# Side chain by side chain: an antibody against a DUF6950 protein

The target is a DUF6950 domain-containing protein from Sphingomonadaceae: MNLLERVERTQKSIDEFFGQPFKWGEADCGILAGRHLENMGFETRLAEARRYSTELGAKRAMTALGCASMEDFIDAYGFQRIPPAMALPGDIVGFPGGSDERPWTGLGVMIDAGEHLIGFANGEVMRGPARVCTVAWRVA

The starting binder is an antibody Fv: VH: QVQLVQSGAEVKKPGASVKVSCKASGYTFADYTIHWVRQAPGQGLEWMGYIYAKYELVKYNEKFKGKATMTSDTSASTAYMELSSLRSDDTAVYYCARIESEDALSLGYWGQGTTVTVSS VL: DIVMTQSPSTLSASVGDRVTITCKASQSIVKYLAWYQQKPGKAPKLLISDATTLQSGVPSRFSGSGSGTEFTLTISSLQPDDFATYFCQQSHDFPLTFGQGTKLEIK

Structure prediction before any mutation:
Amino acid sequence: MNLLERVERTQKSIDEFFGQPFKWGEADCGILAGRHLENMGFETRLAEARRYSTELGAKRAMTALGCASMEDFIDAYGFQRIPPAMALPGDIVGFPGGSDERPWTGLGVMIDAGEHLIGFANGEVMRGPARVCTVAWRVA
Amino acid sequence: QVQLVQSGAEVKKPGASVKVSCKASGYTFADYTIHWVRQAPGQGLEWMGYIYAKYELVKYNEKFKGKATMTSDTSASTAYMELSSLRSDDTAVYYCARIESEDALSLGYWGQGTTVTVSS
Amino acid sequence: DIVMTQSPSTLSASVGDRVTITCKASQSIVKYLAWYQQKPGKAPKLLISDATTLQSGVPSRFSGSGSGTEFTLTISSLQPDDFATYFCQQSHDFPLTFGQGTKLEIK
């Protein structure tokens, strides 16, 4: 997949999610990541996942897929972890999420060559700076 | 085995240009980024930028935009860096380096260095 | 730009000593730190990647530790071949940045 194709497929994910309010089971970082992977041409387990509408339900759905964390969810596709600086448009990125009491890795999508991502912030999908990321995955 | 071989030393006058080559072997050239690092006499290391041949992507350290131009010839497995409008403070050793692996930005393989001397 | 600050700038030591070099980042770089050794007239040599991962062919007396903003290179028993300049380098953000170097000299 060349760079132009990565940008085009990533734009589908931007169009689908940008500005969308957070809602467990409809528009959360797991759904964003899974739908983006489908837009990139990968089969995902989203159709197999049980429905959920709460944080606890989302955790149970992940456990039912055999994943203990958001990192496990992305790792399960066999994508290679890379430093955030290496991420290209269409790569999945991870950043600090959750609360101080219950931290977790939020997931987002890199939308340019290592500068900006889309991900959930302040209750909706927003454009954010790549410097917040702690890990990335090469989607290829 | 991975090897990077650079072009030989250059002596230039202020205002001239120089083009340093970096011939790679032992791996698929397009799959790994080639980075350029300079070291002025008695000084530390400065990252100048990289080229990613697979995606035709070049990223520069802002400090060297306008000074350095990075290109490559994939069929020749060769990266190039051209320095323009040379000044005496461009006198340095210039290294090319390849990342250690496809999942790291640690520089695992280095050319021998090319000394560029700028003097009147 | 992420500033990498090494300490000390110069270190005098004897063969057999335990040596520690520290590198501080101006912001968190998670684990994305490398250590290099450079001898006069030679290219740098990668010793450690991802803060702790020893490179193939590097003696086991070298070790790295740390995460976030503070990192350490340790040589457990200094050998004559270890007298060189050592650099840390972060790879979390572009531009990639190096520490100013630590020159390890014979006492």
């Amino acid at each position: 997949m060349n760079l132009l194709e990565r940008v085009e497929r990533t734009q589908k994910s931007i169009d689908e999610f940008f500005g969308q309010p957070f809602k467990w089971g409809e528009a959360d970082c797991g759904i964003l990541a899974g739908r983006h992977l489908e837009n990139m041409g990968f089969e995902t387990r989203l159709a197999e996942a049980r429905r959920y509408s709460t944080e606890l339900g989302a955790k149970r759905a992940m456990t039912a897929l055999g994943c203990a964390s958001m990192e496990d969810f992305i790792d399960a596709y066999g994508f290679q972890r890379i430093p955030p600086a290496m991420a290209l448009p269409g790569d999945i990125v991870g950043f600090p999420g959750g609360s101080d009491e219950r931290p977790w890795t939020g997931l987002g999508v890199m939308i340019d060559a290592g500068e900006h991502l889309i991900g959930f912030a302040n209750g909706e999908v927003m454009r954010g700076p790549a410097r917040v990321c702690t890990v990335a995955w090469r989607v290829a | 085995q991975v090897q990077l071989v650079q072009s030989g030393a250059e002596v230039k006058k202020p205002g001239a240009s120089v083009k340093v080559s970096c011939k790679a072997s032992g791996y698929t050239f397009a799959d790994y980024t080639i980075h350029w690092v300079r070291q002025a006499p008695g000084q530390g290391l400065e990252w100048m930028g990289y080229i990613y041949a697979k995606y035709e992507l070049v990223k520069y350290n802002e400090k060297f935009k306008g000074k350095a131009t990075m290109t490559s010839d994939t069929s020749a497995s060769t990266a190039y860096m051209e320095l323009s409008s040379l000044r005496s403070d461009d006198t340095a050793v210039y290294y090319c380096a390849r990342i250690e692996s496809e999942d790291a930005l640690s520089l695992g393989y280095w050319g021998q260095g090319t000394t560029v001397t700028v003097s009147s | 730009d992420i500033v990498m600050t090494q300490s000390p700038s110069t270190l005098s030591a004897s063969v057999g000593d335990r040596v520690t070099i520290t590198c501080k980042a101006s912001q968190s770089i998670v684990k994305y730190l490398a250590w290099y050794q450079q001898k006069p007239g030679k290219a740098p040599k990668l010793l450690i990647s991802d803060a702790t991962t020893l490179q193939s062919g590097v003696p086991s007396r070298f070790s790295g530790s740390g995460s976030g903003t503070e990192f350490t290179l340790t040589i457990s028993s200094l050998q004559p071949d270890d007298f060189a300049t050592y650099f840390c380098q972060q790879s979390h953000d572009f531009p990639l940045t190096f520490g100013q170097g630590t020159k390890l000299e014979i006492k």

The site centers on the target's Pro83 and the helical Pro84, Ala85 and Met86. Around them lie Leu3, Gln80, Leu88, a loop from Ala113 to Glu115, and the stretch from Arg131 to Thr134.

Antibody residues carry H: or L: for the heavy or light chain, each numbered sequentially, while target residues have no prefix. Each trial mutates the parent, the best design so far. All structures and binding changes come from a prediction model, not from lab measurements.

## The heavy-chain loops

Problem 1: What does mutating H:tyrosine 55 to valine do in CDR-H2?

Solution: Predicted affinity decreases sharply. H:Tyr55 rests against Leu3 and Leu88, whereas the valine variant cannot be placed reliably on the target. A short, branched side chain probably cannot span the two leucines as the ring does.

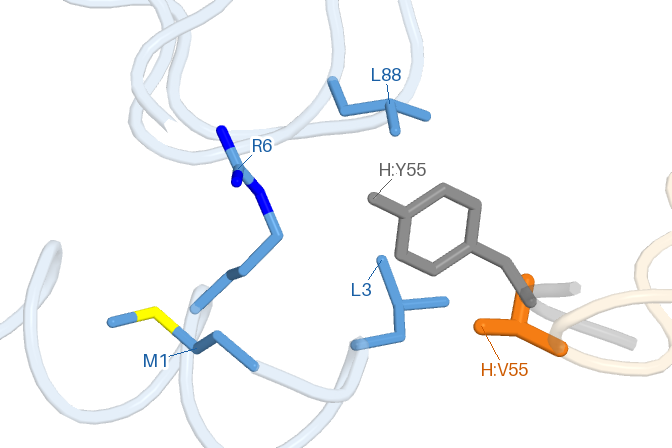
H:tyrosine 55 (gray) to valine (orange), overlaid on the parent's pose, with target Met1, Leu3, Arg6 and Leu88 in blue. These views use one predicted model apiece and draw its polar contacts as dashes; the text follows the consensus of the predictions, so the two can differ.

Problem 2: How does H:glutamate 102 to leucine fare in CDR-H3?

Solution: It is expected to reduce affinity greatly. H:Glu102 only grazes Ile82 and Met86, yet leucine leaves the model without a dependable complex. Such faint contacts do not explain the loss, though the loop may need a polar or acidic residue here.

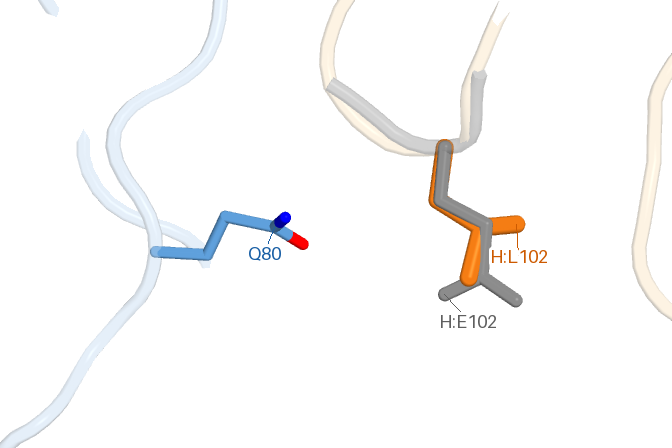
H:glutamate 102 to leucine, overlaid on the parent's pose, with target Gln80.

## The light chain's third loop

Problem 3: What follows from changing L:serine 91 to arginine?

Solution: Predicted affinity is about the same, and the parent stays. L:Ser91 lightly touches Pro83 and Ala85, while L:Arg91 hydrogen-bonds to the backbone of Phe22 with the antibody docked differently. That bond belongs to another arrangement, so it is no simple addition to the existing interface.

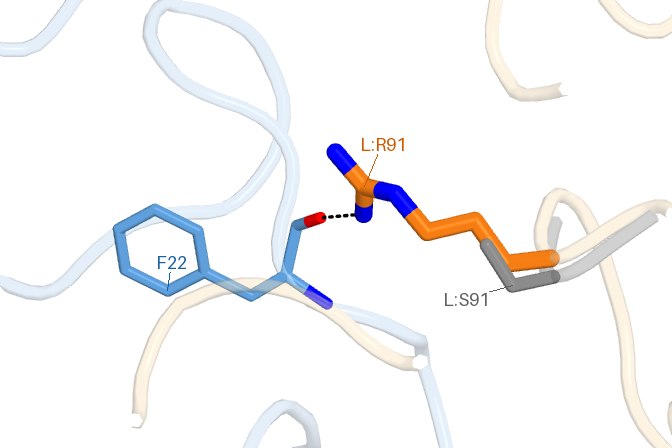
L:serine 91 to arginine beside target Phe22, with the parent overlaid on the variant's pose.

Problem 4: And next door, L:histidine 92 to tyrosine?

Solution: Predicted affinity decreases steeply. L:His92 hydrogen-bonds to the backbone of Cys133, but with tyrosine the antibody's placement becomes uncertain. The larger ring may fit poorly this close to the target's main chain.

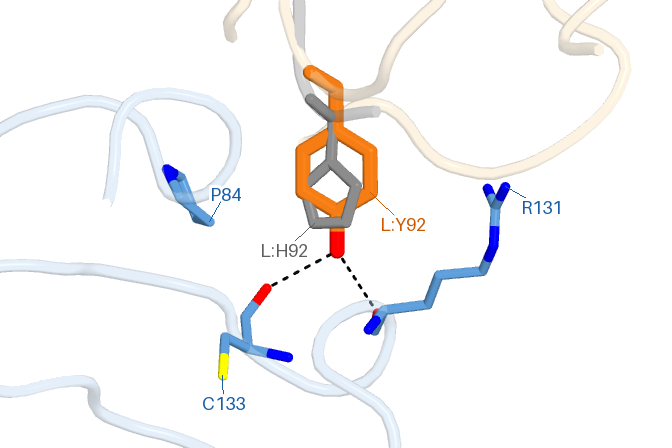
L:histidine 92 to tyrosine, with target Pro84, Arg131 and Cys133.

## Around Met86 and Thr134

Problem 5: What is the effect of H:alanine 104 to arginine in CDR-H3?

Solution: The mutation is expected to enhance affinity greatly, and this variant becomes the parent. Both residues merely brush Pro83 and Met86, so direct contacts do not account for the gain. A positive charge beside H:Glu102 and H:Asp103 might steady the loop or improve its electrostatic match with the target.

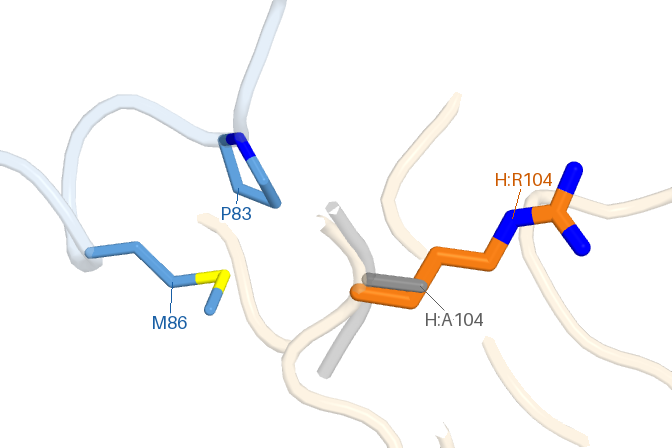
H:alanine 104 to arginine, with target Pro83 and Met86.

Problem 6: In CDR-L1, what comes of L:valine 30 to alanine?

Solution: There is a large decrease in predicted affinity. L:Val30 sits against Thr134, a strand residue, and the alanine variant yields no trustworthy docking. Removing two methyl groups probably leaves the side chain too short to reach the threonine.

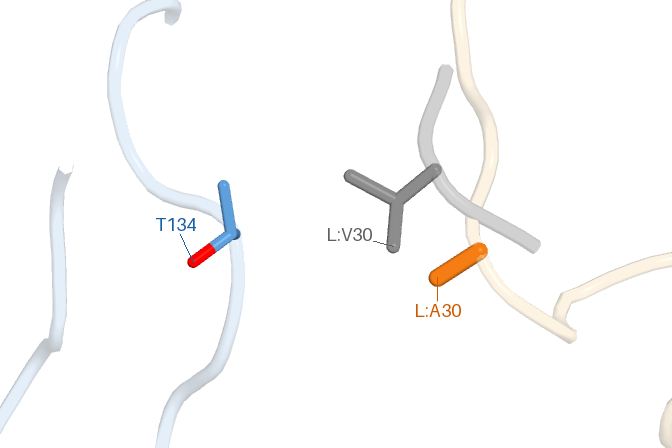
L:valine 30 to alanine, with target Thr134.

Problem 7: How does CDR-H3 respond to H:leucine 105 to valine?

Solution: Predicted affinity decreases substantially. H:Leu105 covers Ala85 and Met86. Valine keeps Met86 but trades Ala85 for Pro83, and H:Tyr50 now meets Met86 too. Both side chains are hydrophobic, which suggests that leucine's reach and shape suit this helix in a way the new contacts cannot replace.

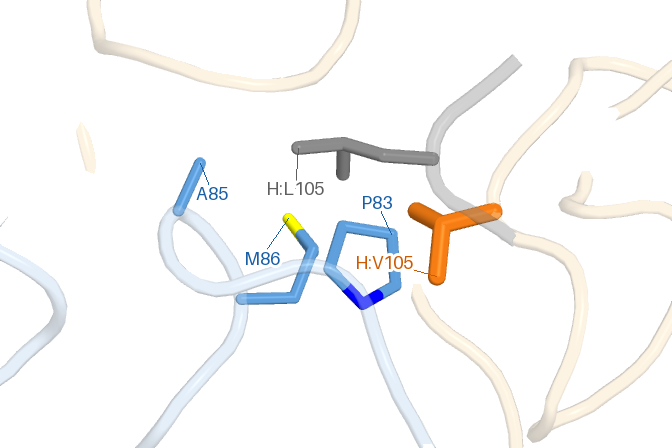
H:leucine 105 to valine, with target Pro83, Ala85 and Met86.

Problem 8: What about L:valine 30 to glutamine?

Solution: This is expected to reduce affinity strongly. Glutamine still lies against Thr134, but L:Tyr32 loses its hydrogen bond to that residue's backbone. Farther away, H:Leu57 leaves Ala113, and the parent's salt bridge between H:Lys59 and Glu115 breaks. Together with the alanine trial, this points to a need for a nonpolar side chain of about valine's size.

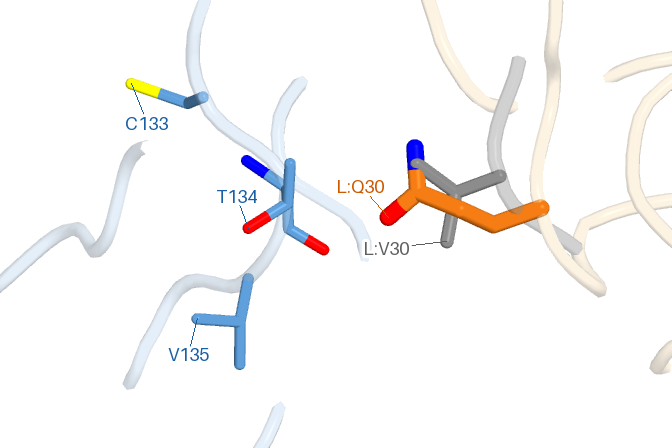
L:valine 30 to glutamine, with target Cys133, Thr134 and Val135.

## CDR-L3 and the leucine patch

Problem 9: What happens on mutating L:aspartate 93 to serine?

Solution: Predicted affinity increases, and L:Ser93 joins H:Arg104 in the parent. Aspartate and serine both make only glancing contact with Ala85 and Arg131, but neighboring L:Phe94 now also reaches Gly114. A smaller, uncharged residue may let the loop settle more comfortably against the target.

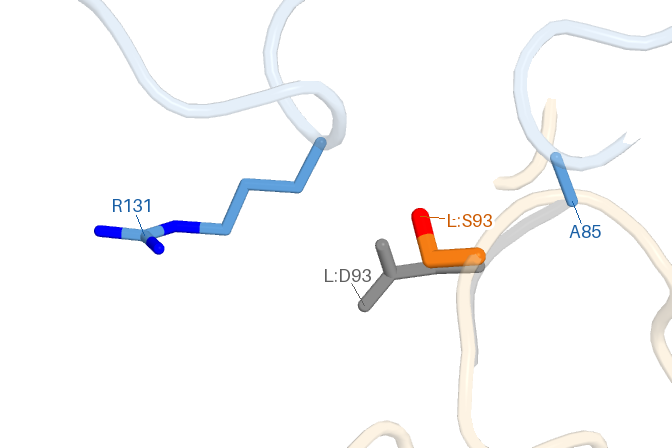
L:aspartate 93 to serine, with target Ala85 and Arg131.

Problem 10: Where does H:tyrosine 55 to lysine lead?

Solution: It leads to a large decrease in predicted affinity. In this parent, H:Tyr55 contacts Asn2 as well as Leu3 and Leu88, while the lysine variant has no reliable bound arrangement. Lysine is long but charged and flexible, and like valine it lacks the broad, flat face this patch seems to prefer.

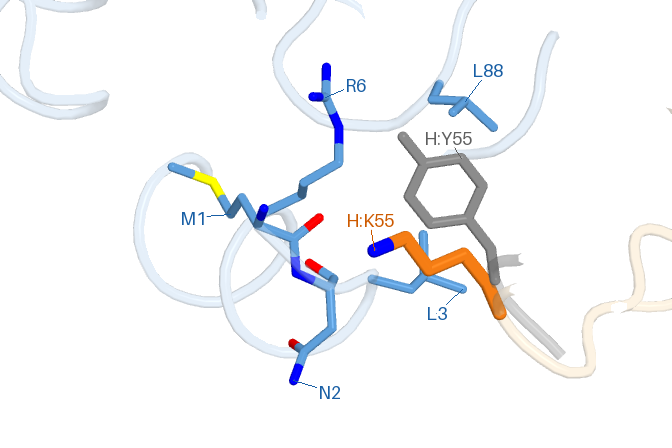
H:tyrosine 55 to lysine, overlaid on the parent's pose, with target Asn2, Leu3, Arg6 and Leu88.

Problem 11: What does L:phenylalanine 94 to serine change?

Solution: Predicted affinity holds roughly steady, and the parent is kept. The ring's packing against Ala85 and Gly114 gives way to a hydrogen bond with Glu115. H:Tyr55 also loses its packing with Asn2, as does L:Tyr32 with Thr134. The new polar contact may offset these losses.

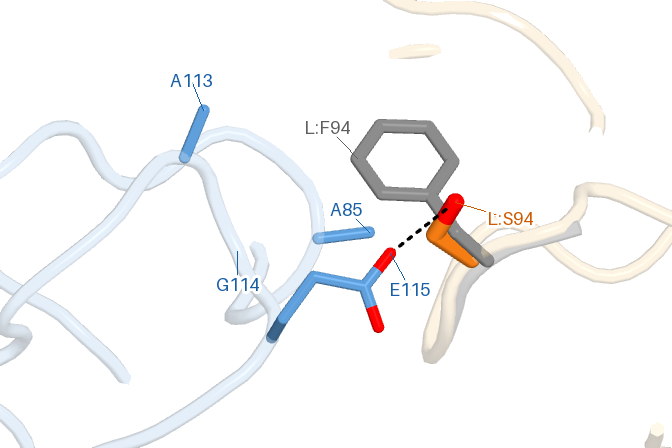
L:phenylalanine 94 to serine, with target Ala85, Ala113, Gly114 and Glu115.

Problem 12: How does L:histidine 92 to tyrosine behave in the current parent?

Solution: Once more, it is expected to reduce affinity greatly. Histidine nestles against Pro84 and Arg131 and hydrogen-bonds to the backbones of Ala85 and Cys133. Tyrosine keeps all of this, adding packing with Cys133 and a bond to the Arg131 backbone.

Across the interface, however, packing disappears between H:Tyr55 and Asn2, H:Leu57 and Leu3, and H:Lys59 and Glu115. The bulkier ring may shift the antibody, gaining local contacts at the expense of CDR-H2.

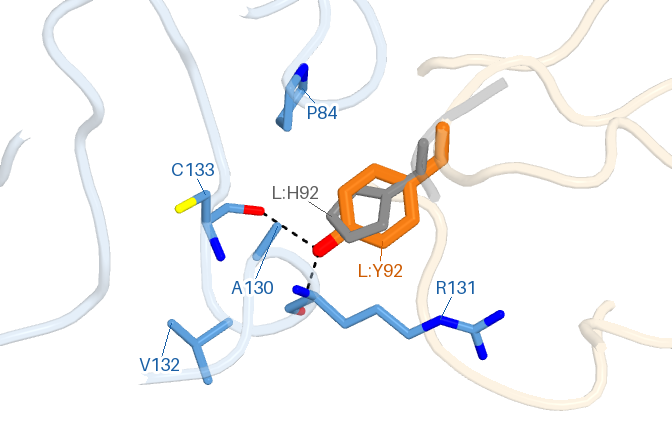
L:histidine 92 to tyrosine, with target Pro84 and Ala130 through Cys133.

## Beside Gln80

Problem 13: What results from H:aspartate 103 to glutamate?

Solution: Predicted affinity barely moves, so aspartate stays. H:Asp103 both touches Gln80 and hydrogen-bonds to it. Glutamate, one carbon longer with the same charge, retains only the packing, suggesting that this bond contributes little.

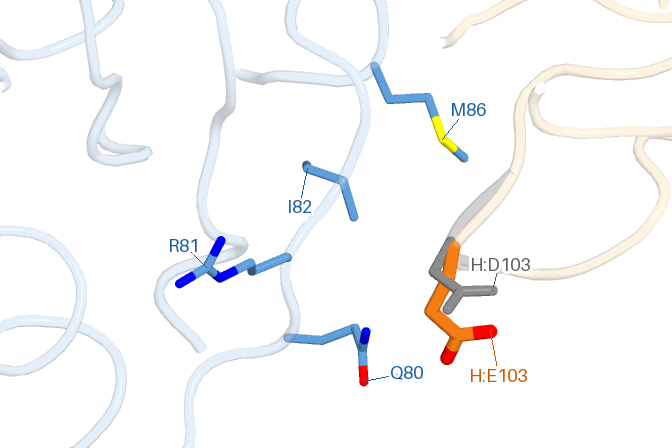
H:aspartate 103 to glutamate, with target Gln80, Arg81, Ile82 and Met86.

Problem 14: And H:glutamate 102 to aspartate?

Solution: Expected affinity is essentially unchanged, and the mutation is not carried forward. Aspartate skims Ile82 and Met86 as glutamate does, and brushes Gln80 too. Given the leucine trial, charge or polarity seems to matter more here than length.

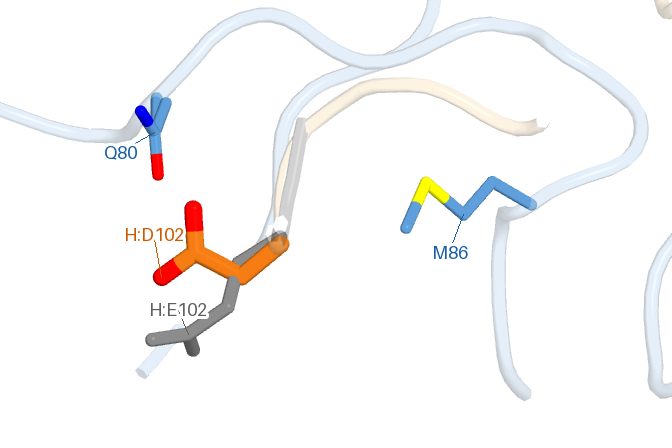
H:glutamate 102 to aspartate, with target Gln80 and Met86.

## Along the Ala113 loop

Problem 15: How does H:leucine 57 to tyrosine play out in CDR-H2?

Solution: Predicted affinity stays level, leaving the parent in place. Either side chain lies against Leu3 and Ala113, although with tyrosine H:Lys59 loses its packing with Glu115. The ring apparently supplies a nonpolar surface much as leucine does.

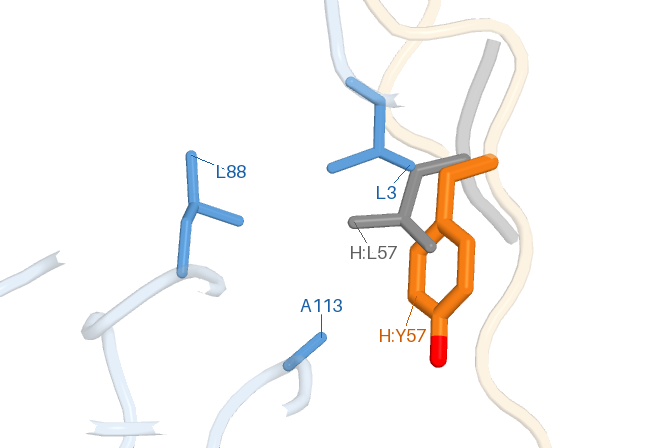
H:leucine 57 to tyrosine, with target Leu3, Leu88 and Ala113.

Problem 16: What does L:phenylalanine 94 to tyrosine bring?

Solution: No appreciable change in affinity is predicted, and phenylalanine remains. With the added hydroxyl, the ring keeps Ala85 but leaves Gly114. Packing also lapses between H:Lys59 and Glu115 and between L:Tyr32 and Thr134. As with serine, the position appears forgiving.

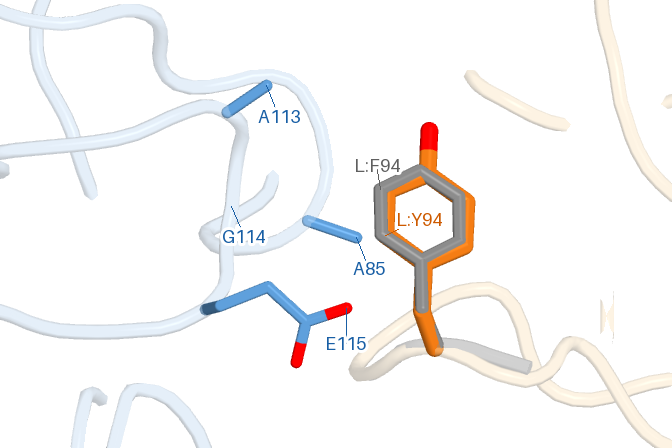
L:phenylalanine 94 to tyrosine, with target Ala85, Ala113, Gly114 and Glu115.

## The whole interface

The best design combines H:alanine 104 to arginine with L:aspartate 93 to serine, and its predicted affinity is far above that of the starting antibody. The model is confident in its interface.

Its sequence is: VH: QVQLVQSGAEVKKPGASVKVSCKASGYTFADYTIHWVRQAPGQGLEWMGYIYAKYELVKYNEKFKGKATMTSDTSASTAYMELSSLRSDDTAVYYCARIESEDRLSLGYWGQGTTVTVSS VL: DIVMTQSPSTLSASVGDRVTITCKASQSIVKYLAWYQQKPGKAPKLLISDATTLQSGVPSRFSGSGSGTEFTLTISSLQPDDFATYFCQQSHSFPLTFGQGTKLEIK

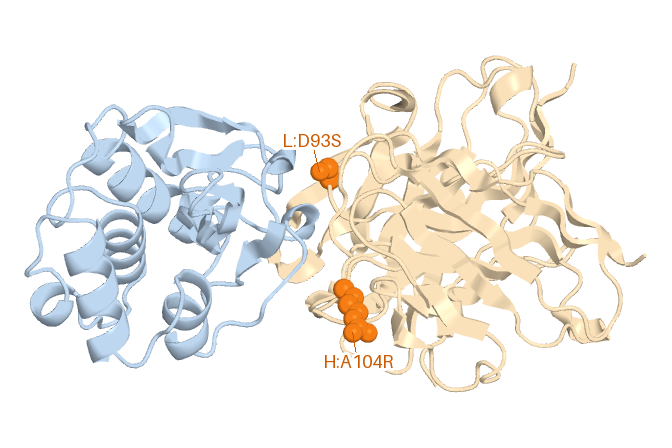
The final complex, with the target pale blue, the binder pale orange, and H:Arg104 and L:Ser93 as orange spheres.

The predictions favor a binder with closely fitted side chains at four positions: an aromatic H:Tyr55 over Leu3 and Leu88, a hydrophobic H:Leu105 reaching Ala85 and Met86, a compact L:Val30 at Thr134, and the modest ring of L:His92 by Pro84 and Cys133. L:Tyr32 and H:Lys59 add packing and polar bonds, though no trial tests them directly.

Residues with little contact matter too. The predictions prefer arginine to alanine at H:104, serine to aspartate at L:93, and either acid to leucine at H:102. They leave room for tyrosine at H:57, glutamate at H:103, and serine or tyrosine at L:94.

To preserve predicted affinity, avoid trading the H:55 ring for a small or charged side chain, shortening H:105, making L:30 smaller or longer and polar, or enlarging L:92 to tyrosine, even when it offers extra local contacts.